# Mutations in a nanobody designed against a PC4 domain protein

The target was the transcriptional coactivator p15 (PC4) C-terminal domain-containing protein from Ditrysia.

Target sequence: MQVVVAVIVTTDQSIEIHHQIKKAKTTQSTRTNDKEPTWVLQGKKLVKVREFKGKCYVDVREFYEKNGELLPGKKGISLTPEQWRKLLSLGDEINETISTLC

Starting nanobody (VHH), numbered sequentially: QVQLVESGGGLVQAEGSLRLSCLVSGDTLRNSLLGWYRQAPGKQREFVARIIGGGDISYADSVRGRFTISKDNSKKTLYLQMGSLQPEDTAVYYCRLEGRGNYWGQGTQVTVSS

Folding the sequences together gives this model.
Amino acid sequence: MQVVVAVIVTTDQSIEIHHQIKKAKTTQSTRTNDKEPTWVLQGKKLVKVREFKGKCYVDVREFYEKNGELLPGKKGISLTPEQWRKLLSLGDEINETISTLC
Amino acid sequence: QVQLVESGGGLVQAEGSLRLSCLVSGDTLRNSLLGWYRQAPGKQREFVARIIGGGDISYADSVRGRFTISKDNSKKTLYLQMGSLQPEDTAVYYCRLEGRGNYWGQGTQVTVSS
Repeated sequence: MQVVVAVIVTTDQSIEIHHQIKKAKTTQSTRTNDKEPTWVLQGKKLVKVREFKGKCYVDVREFYEKNGELLPGKKGISLTPEQWRKLLSLGDEINETISTLC
Repeated sequence: QVQLVESGGGLVQAEGSLRLSCLVSGDTLRNSLLGWYRQAPGKQREFVARIIGGGDISYADSVRGRFTISKDNSKKTLYLQMGSLQPEDTAVYYCRLEGRGNYWGQGTQVTVSS
């Protein structure tokens, strides 16, 4: 039974009224404010899409941990969407060069 | 659409163990940050443990050595193995995914009796 909460709550009858109001919330995930969608590149090197002063950036950056929070470090770069697309367009050439030099 | 569903909570005696699970649907665990947080009555939600897609793991000081976070990508499930439980660990435990979107589960109650 998924509803272990009902077992924990021992006074079912007096709570049934509140049960009707709250039952819609117990089975769903809640999406938070997603102003910084995030992807893990490797370790604490993250890629974020973020807004700053009305403009979007692709931020590629090393993060560090402080008190359970991941905070941006000094090593990284914020790219405009145009710069990001340019970088992607260079991908095949860079990959070929990697194969040749490495 | 991403959904996070926690399970495995319940009532346990002090020094006991529980394993929480968080099933993730609608996304992959691979490139996301995954974590557990908890909220005791009257307190702010606090960080418990985090696993980053490449396997980098962090714990809050209060649980280090007693709790273990892990994941199984094939089952799309995040786990929290809780050992040596104390009454102070009583809280609603939430899983969290930070990826293309940011999501919280609905929470699962853990109650540790003395």

All structures and binding effects described here were computed, and none was measured experimentally.

## 1. I52V/D56Y

For the I52V/D56Y variant, predicted affinity declined, and the starting design remained the parent. In the binder's CDR2, I52 had rested against target V40 and L70, while D56 had only grazed target K44. The variant could not be placed reliably on the target. Valine may have been too short to cover the hydrophobic patch, but its effect could not be separated from that of the tyrosine.

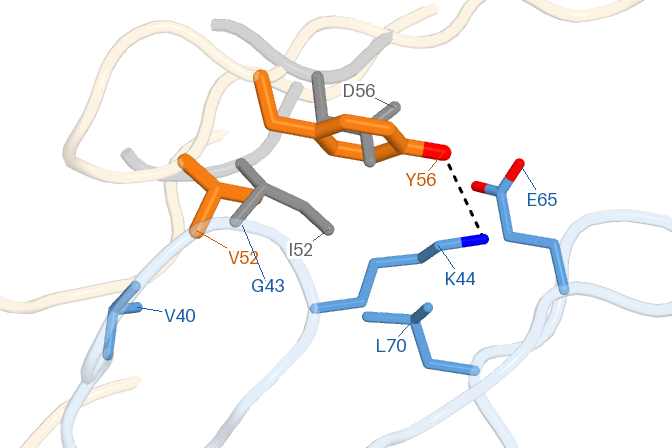
I52V/D56Y near target V40, K44 and L70, with old side chains in gray, new ones in orange and target residues in blue. These views use one predicted model apiece and draw its polar contacts as dashes; only those that persist from model to model count as bonds in the text.

## 2. S58R/E98M

The computed effect of S58R/E98M on binding was strongly unfavorable. In the parent, S58 of CDR2 hydrogen-bonded to target E65, and E98 of CDR3 lightly touched target T38. No dependable complex emerged for the variant. Although arginine can pair with glutamate, it may have been too long for a site suited to a small hydroxyl group, and E98M may also have contributed.

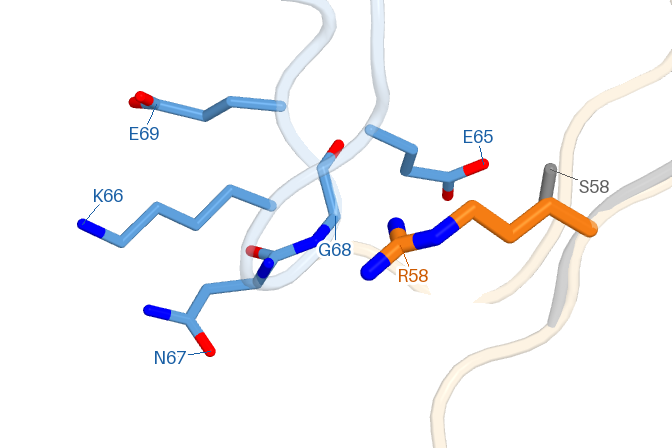
S58R near target E65, N67 and G68, with the variant superimposed on the parent's pose.

## 3. L33H/R96L

Given L33H/R96L, the variant was expected to fall far short of the parent in binding the target. L33 in CDR1 had nestled against target T38, V40 and L46, whereas R96 in CDR3 had no consistent partner. The variant's binding mode was unresolved. A polar imidazole on this largely nonpolar strand surface was a plausible cause, although neither mutation was tested alone.

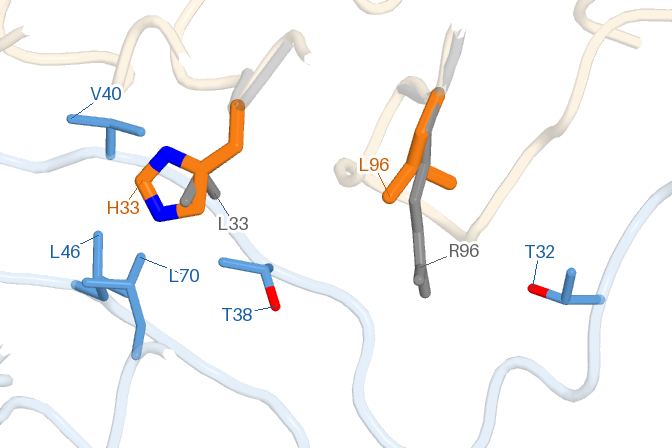
L33H/R96L near target T38, V40 and L46, with the variant superimposed on the parent's pose.

## 4. Y103K

Introduced into the binder, Y103K gave a predicted affinity that was severely compromised. The CDR3 tyrosine had lain against target R31, and with lysine the complex could not be modelled with confidence. An aromatic ring offers arginine a broad neutral surface, so the mutation probably removed useful packing and may have added charge repulsion.

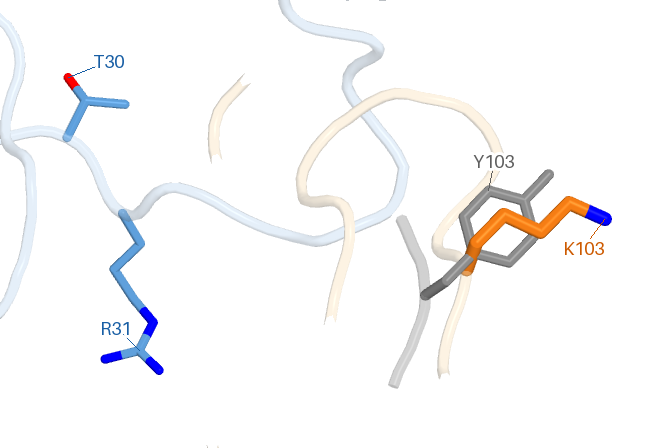
Y103K beside target T30 and R31.

## 5. N31L/N102L

For the N31L/N102L variant, modelled affinity declined. The backbone of N31 in CDR1 had hydrogen-bonded to that of target V40, and the backbone of N102 in CDR3 to target T32 and D34. The variant had no trustworthy placement. Leucine can make the same main-chain bonds, so the cost may have come from altered loop conformation or from nonpolar side chains in polar surroundings.

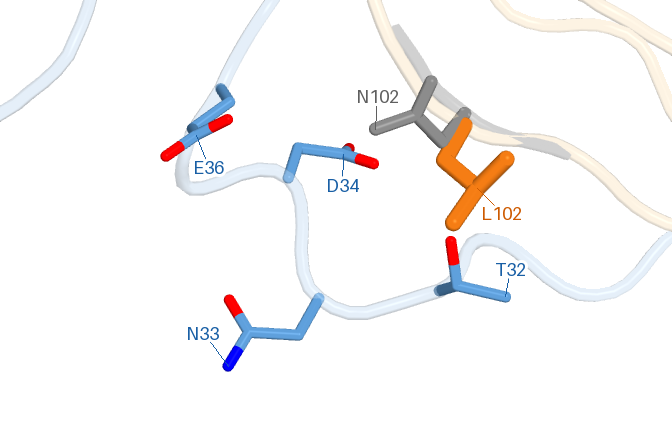
N102L near target T32, D34 and E36, with the variant superimposed on the parent's pose.

## 6. R50F/G99F

The predicted effect of R50F/G99F on binding was highly unfavorable. R50 in CDR2 had formed a salt bridge with target E65, hydrogen-bonded to the backbone of target G68 and leaned on target L70. G99 in CDR3 had paired with target T38 through the main chain. The variant's orientation was uncertain. Phenylalanine could not supply arginine's polar bonds and may have crowded the glycine site, so either mutation could have been responsible.

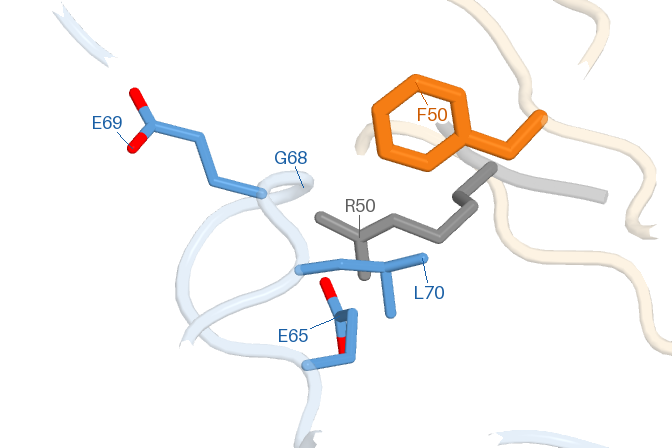
R50F beside target E65, G68 and L70.

## 7. I52Y

Given I52Y, the variant was expected to bind far more weakly than the parent. Binder I52 had fitted against target V40 and L70, and no credible complex was obtained with tyrosine. This single mutation suggested that the patch suited a compact aliphatic side chain much better than a large ring with a polar tip.

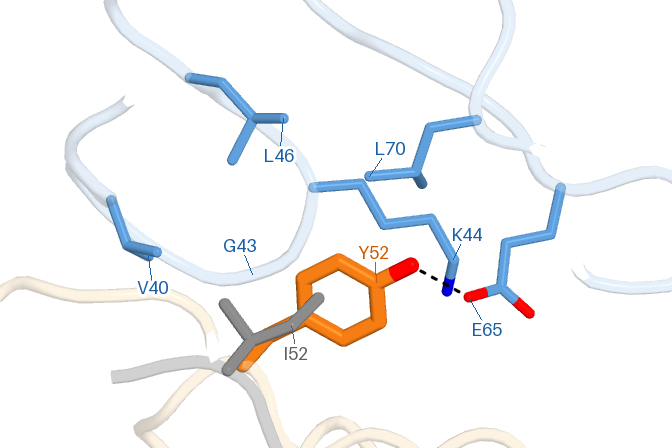
I52Y among target V40, K44, L46 and L70.

## 8. L33I/N102D

Introduced into the binder, L33I/N102D improved the predicted affinity, and this variant became the parent. Binder L33 had contacted target T38, V40 and L46, whereas I33 met L46 and L70 in a shifted pose. In CDR3, the backbone bonds from N102 to target T32 and D34 gave way to contact between D102 and target K35. Binder D56 also settled against target K44, although binder R96 approached the like-charged target K35.

The branched isoleucine may have fitted the target leucines better, and aspartate may have complemented the lysine, but neither could be credited alone.

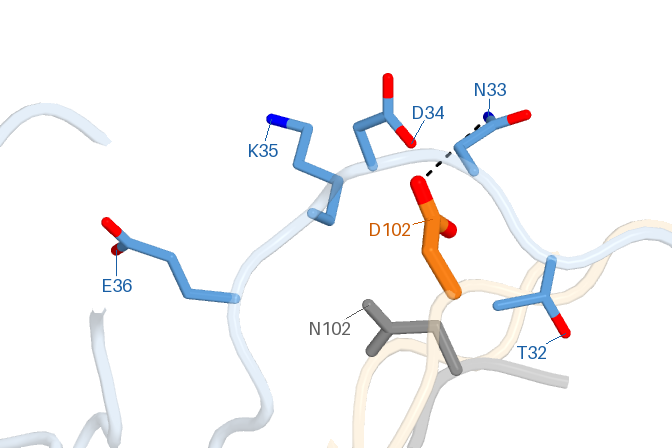
N102D near target T32, D34 and K35.

## 9. R50N/D102H

For the R50N/D102H variant, computed affinity held steady, and the parent was retained. Binder N50 hydrogen-bonded to target E65 but lacked arginine's salt bridge and its contacts with target G68 and L70. Binder I33 also lost target L46. Meanwhile, binder H102 kept the contact with target K35, extended it to E36, and hydrogen-bonded to the target backbone at T32, K35 and E36. Binder R96 gained a hydrogen bond to target T32 and a salt bridge with target D34, and framework F47 reached target N67. These gains may have offset the losses.

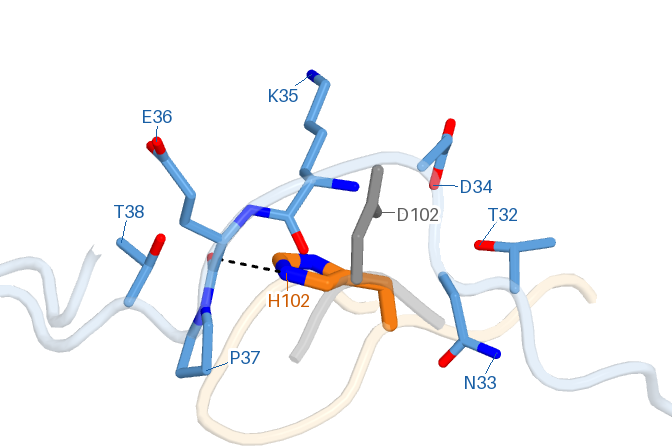
D102H near target T32, K35 and E36.

## 10. Y103Q

The modelled effect of Y103Q on binding was strongly unfavorable. Unlike tyrosine, which had lain against target R31, glutamine found no lasting contact. The binder moved, with its I33 gaining target V40 and its I52 losing target K44. Because a neutral replacement was also very costly, loss of the ring explained this variant and Y103K better than charge repulsion alone.

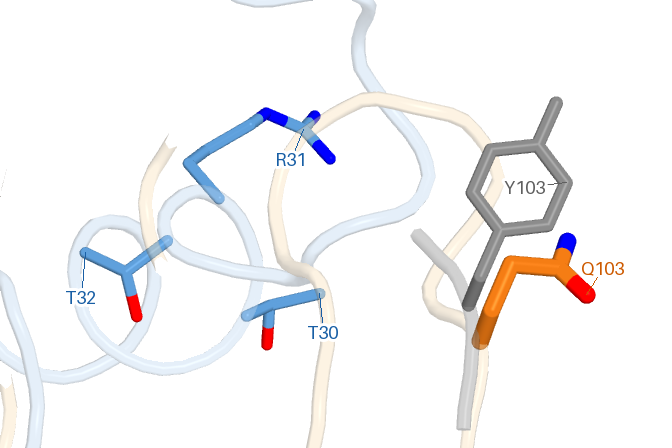
Y103Q beside target T30, R31 and T32.

## 11. R100F/D102N

Given R100F/D102N, the variant was expected to fall well short of the parent in binding. In CDR3, F100 contacted target W39 as arginine had, but N102 gave up target K35 and only skimmed target R31 and T32. The pose changed, breaking the backbone bond between binder N31 and target V40 and separating binder I52 from target K44. These losses apparently outweighed any relief from binder R96 moving away from target K35, although neither mutation was isolated.

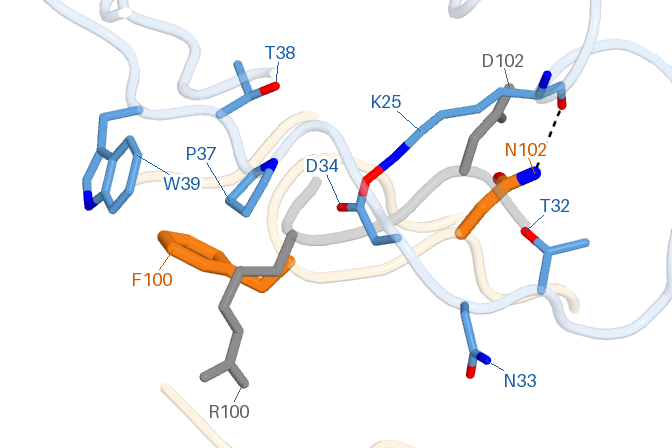
R100F/D102N near target T32, T38 and W39.

## 12. G54D

Introduced into CDR2, G54D gave an improved predicted affinity and was carried forward. Neither glycine nor aspartate made a persistent contact with the target, so direct contacts did not explain the gain. The pose shifted, and replacing a flexible glycine may have influenced how the loop presented its other residues.

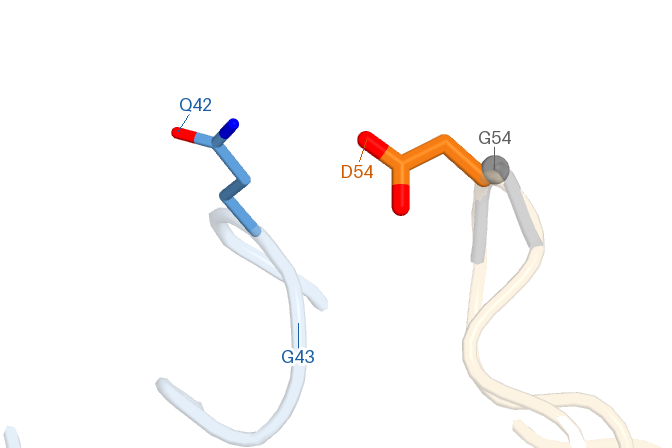
G54D near target Q42 and G43, with the previous binder superimposed on the new pose.

## 13. L29I/E98Q

For the L29I/E98Q variant, modelled affinity improved, making it the new parent. Position 29 in CDR1 had no stable target contact with either side chain. In CDR3, E98 had by this stage formed a salt bridge with target K35, whereas Q98 merely brushed target T38 in an adjusted pose. The contacts did not account for a gain despite that lost bridge, and an indirect effect on loop shape was one possibility.

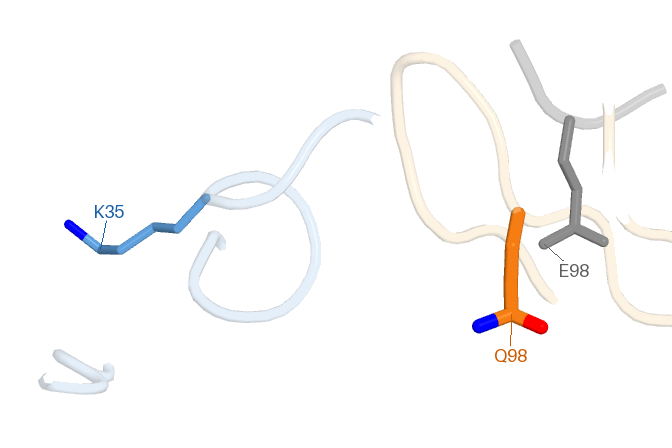
E98Q near target K35.

## 14. S32G/I52T

The computed effect of S32G/I52T on binding was unfavorable. Position 32 in CDR1 stayed in marginal contact with target V40. Binder I52 had spanned target V40, K44 and L70, but T52 reached only V40. As the binder moved, its I33 exchanged target L70 for V40, its D56 lost packing against target K44, and its D54 met target Q42 and hydrogen-bonded to the G43 backbone. The smaller, more polar threonine probably covered the patch less well, although added flexibility from G32 could not be excluded.

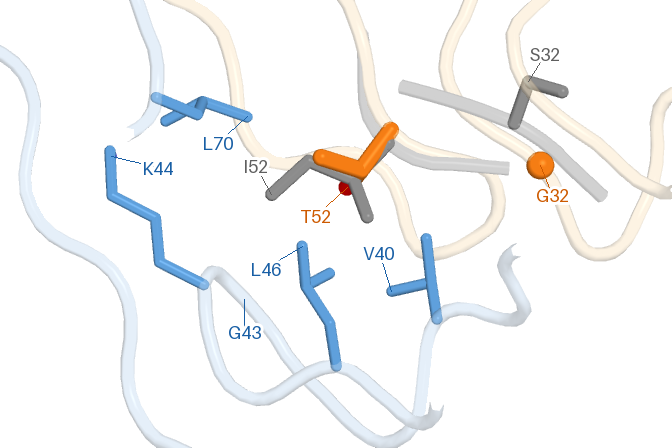
S32G/I52T near target V40, K44 and L70.

## 15. L34M

Given L34M, the variant was expected to roughly equal the parent in binding, and the mutation was not kept. This CDR1 position made no steady contact before or after the change, consistent with tolerance of a similar hydrophobic side chain away from the interface.

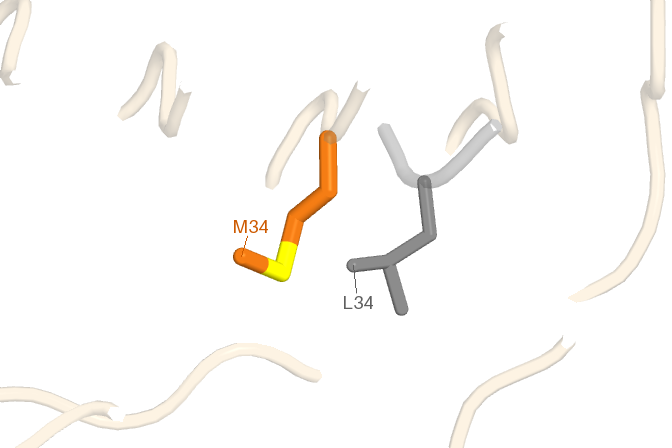
L34M, with no target residue close enough to be drawn.

## 16. Q98E

Introduced into the binder, the reversion Q98E left predicted affinity essentially conserved, and the parent kept Q98. The pose shifted, but glutamate, like glutamine, only grazed target T38, and the earlier salt bridge with target K35 did not return. This near equivalence suggested that the gain in variant 13 owed more to L29I than to E98Q.

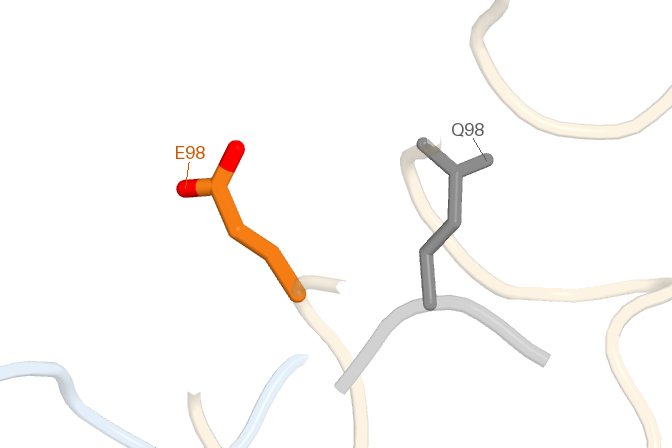
Q98E, with no target residue near enough to be shown.

## 17. G99N

For the G99N variant, predicted affinity declined. Binder N99 preserved glycine's main-chain hydrogen bond to target T38, but the binder was displaced and its N31 lost the backbone bond to target V40. Glycine may have allowed a close approach or a backbone geometry that let CDR1 and CDR3 engage this strand together.

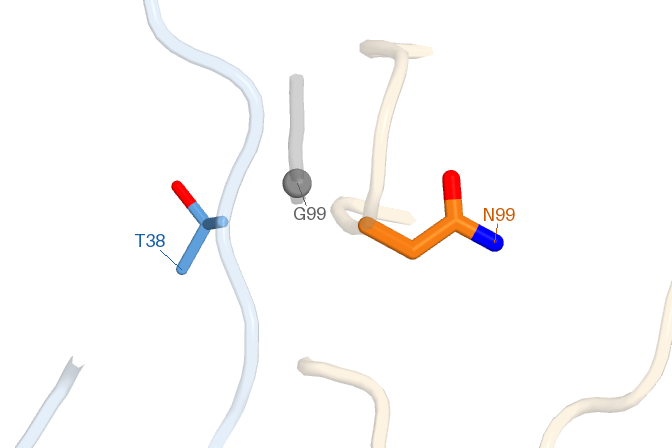
G99N beside target T38.

## 18. I33F/D56N

The modelled effect of I33F/D56N on binding was severely unfavorable. Binder I33 had sat against target L46 and L70, while binder D56 had contacted target G43 and K44 and formed a salt bridge with the lysine. No reliable arrangement was found for the variant. Phenylalanine may have overfilled the hydrophobic site, and asparagine removed the charge needed for the bridge, but their separate costs were unknown.

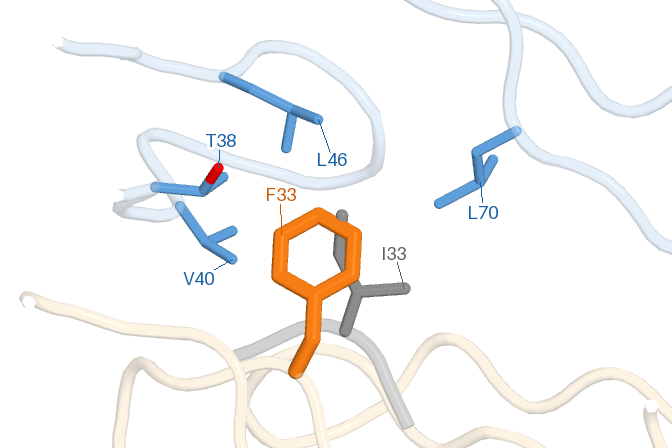
I33F among target T38, V40, L46 and L70.

## Final design and target preferences

The best design was variant 13, which carried L29I/L33I/G54D/E98Q/N102D. It was predicted to bind far better than the starting nanobody, and its interface was modelled with confidence.

Final sequence: QVQLVESGGGLVQAEGSLRLSCLVSGDTIRNSILGWYRQAPGKQREFVARIIGDGDISYADSVRGRFTISKDNSKKTLYLQMGSLQPEDTAVYYCRLQGRGDYWGQGTQVTVSS

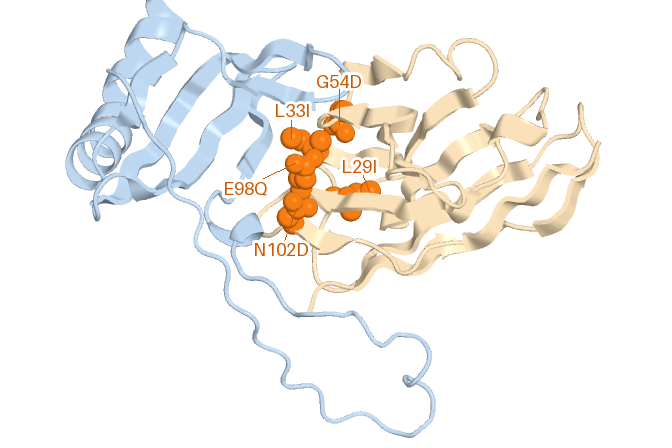
The whole final complex, with the target in pale blue, the binder in pale orange and side chains that differ from the start as orange spheres.

The predictions favored medium-sized aliphatic side chains over the hydrophobic patch of target V40, L46 and L70, with isoleucine at binder positions 33 and 52. Around the patch, they favored complementary polar groups: binder R50 and S58 facing target E65, and an acidic D56 facing target K44. Binder N31 and G99 held the target strand through backbone bonds to V40 and T38, with glycine preferred at 99. Binder R100 lay against target W39, and framework F47 against target G68.

The predictions also favored binder D54 and Y103, probably I29, and D102 in combination with I33, although positions 29, 54, 102 and 103 were not among the final interface contacts. They argued against replacing Y103 with a flexible polar residue, adding a side chain at 99, or placing tyrosine at 52. On the less direct evidence of paired mutations, they also disfavored smaller side chains at 52, rings at 33 and arginine at 58.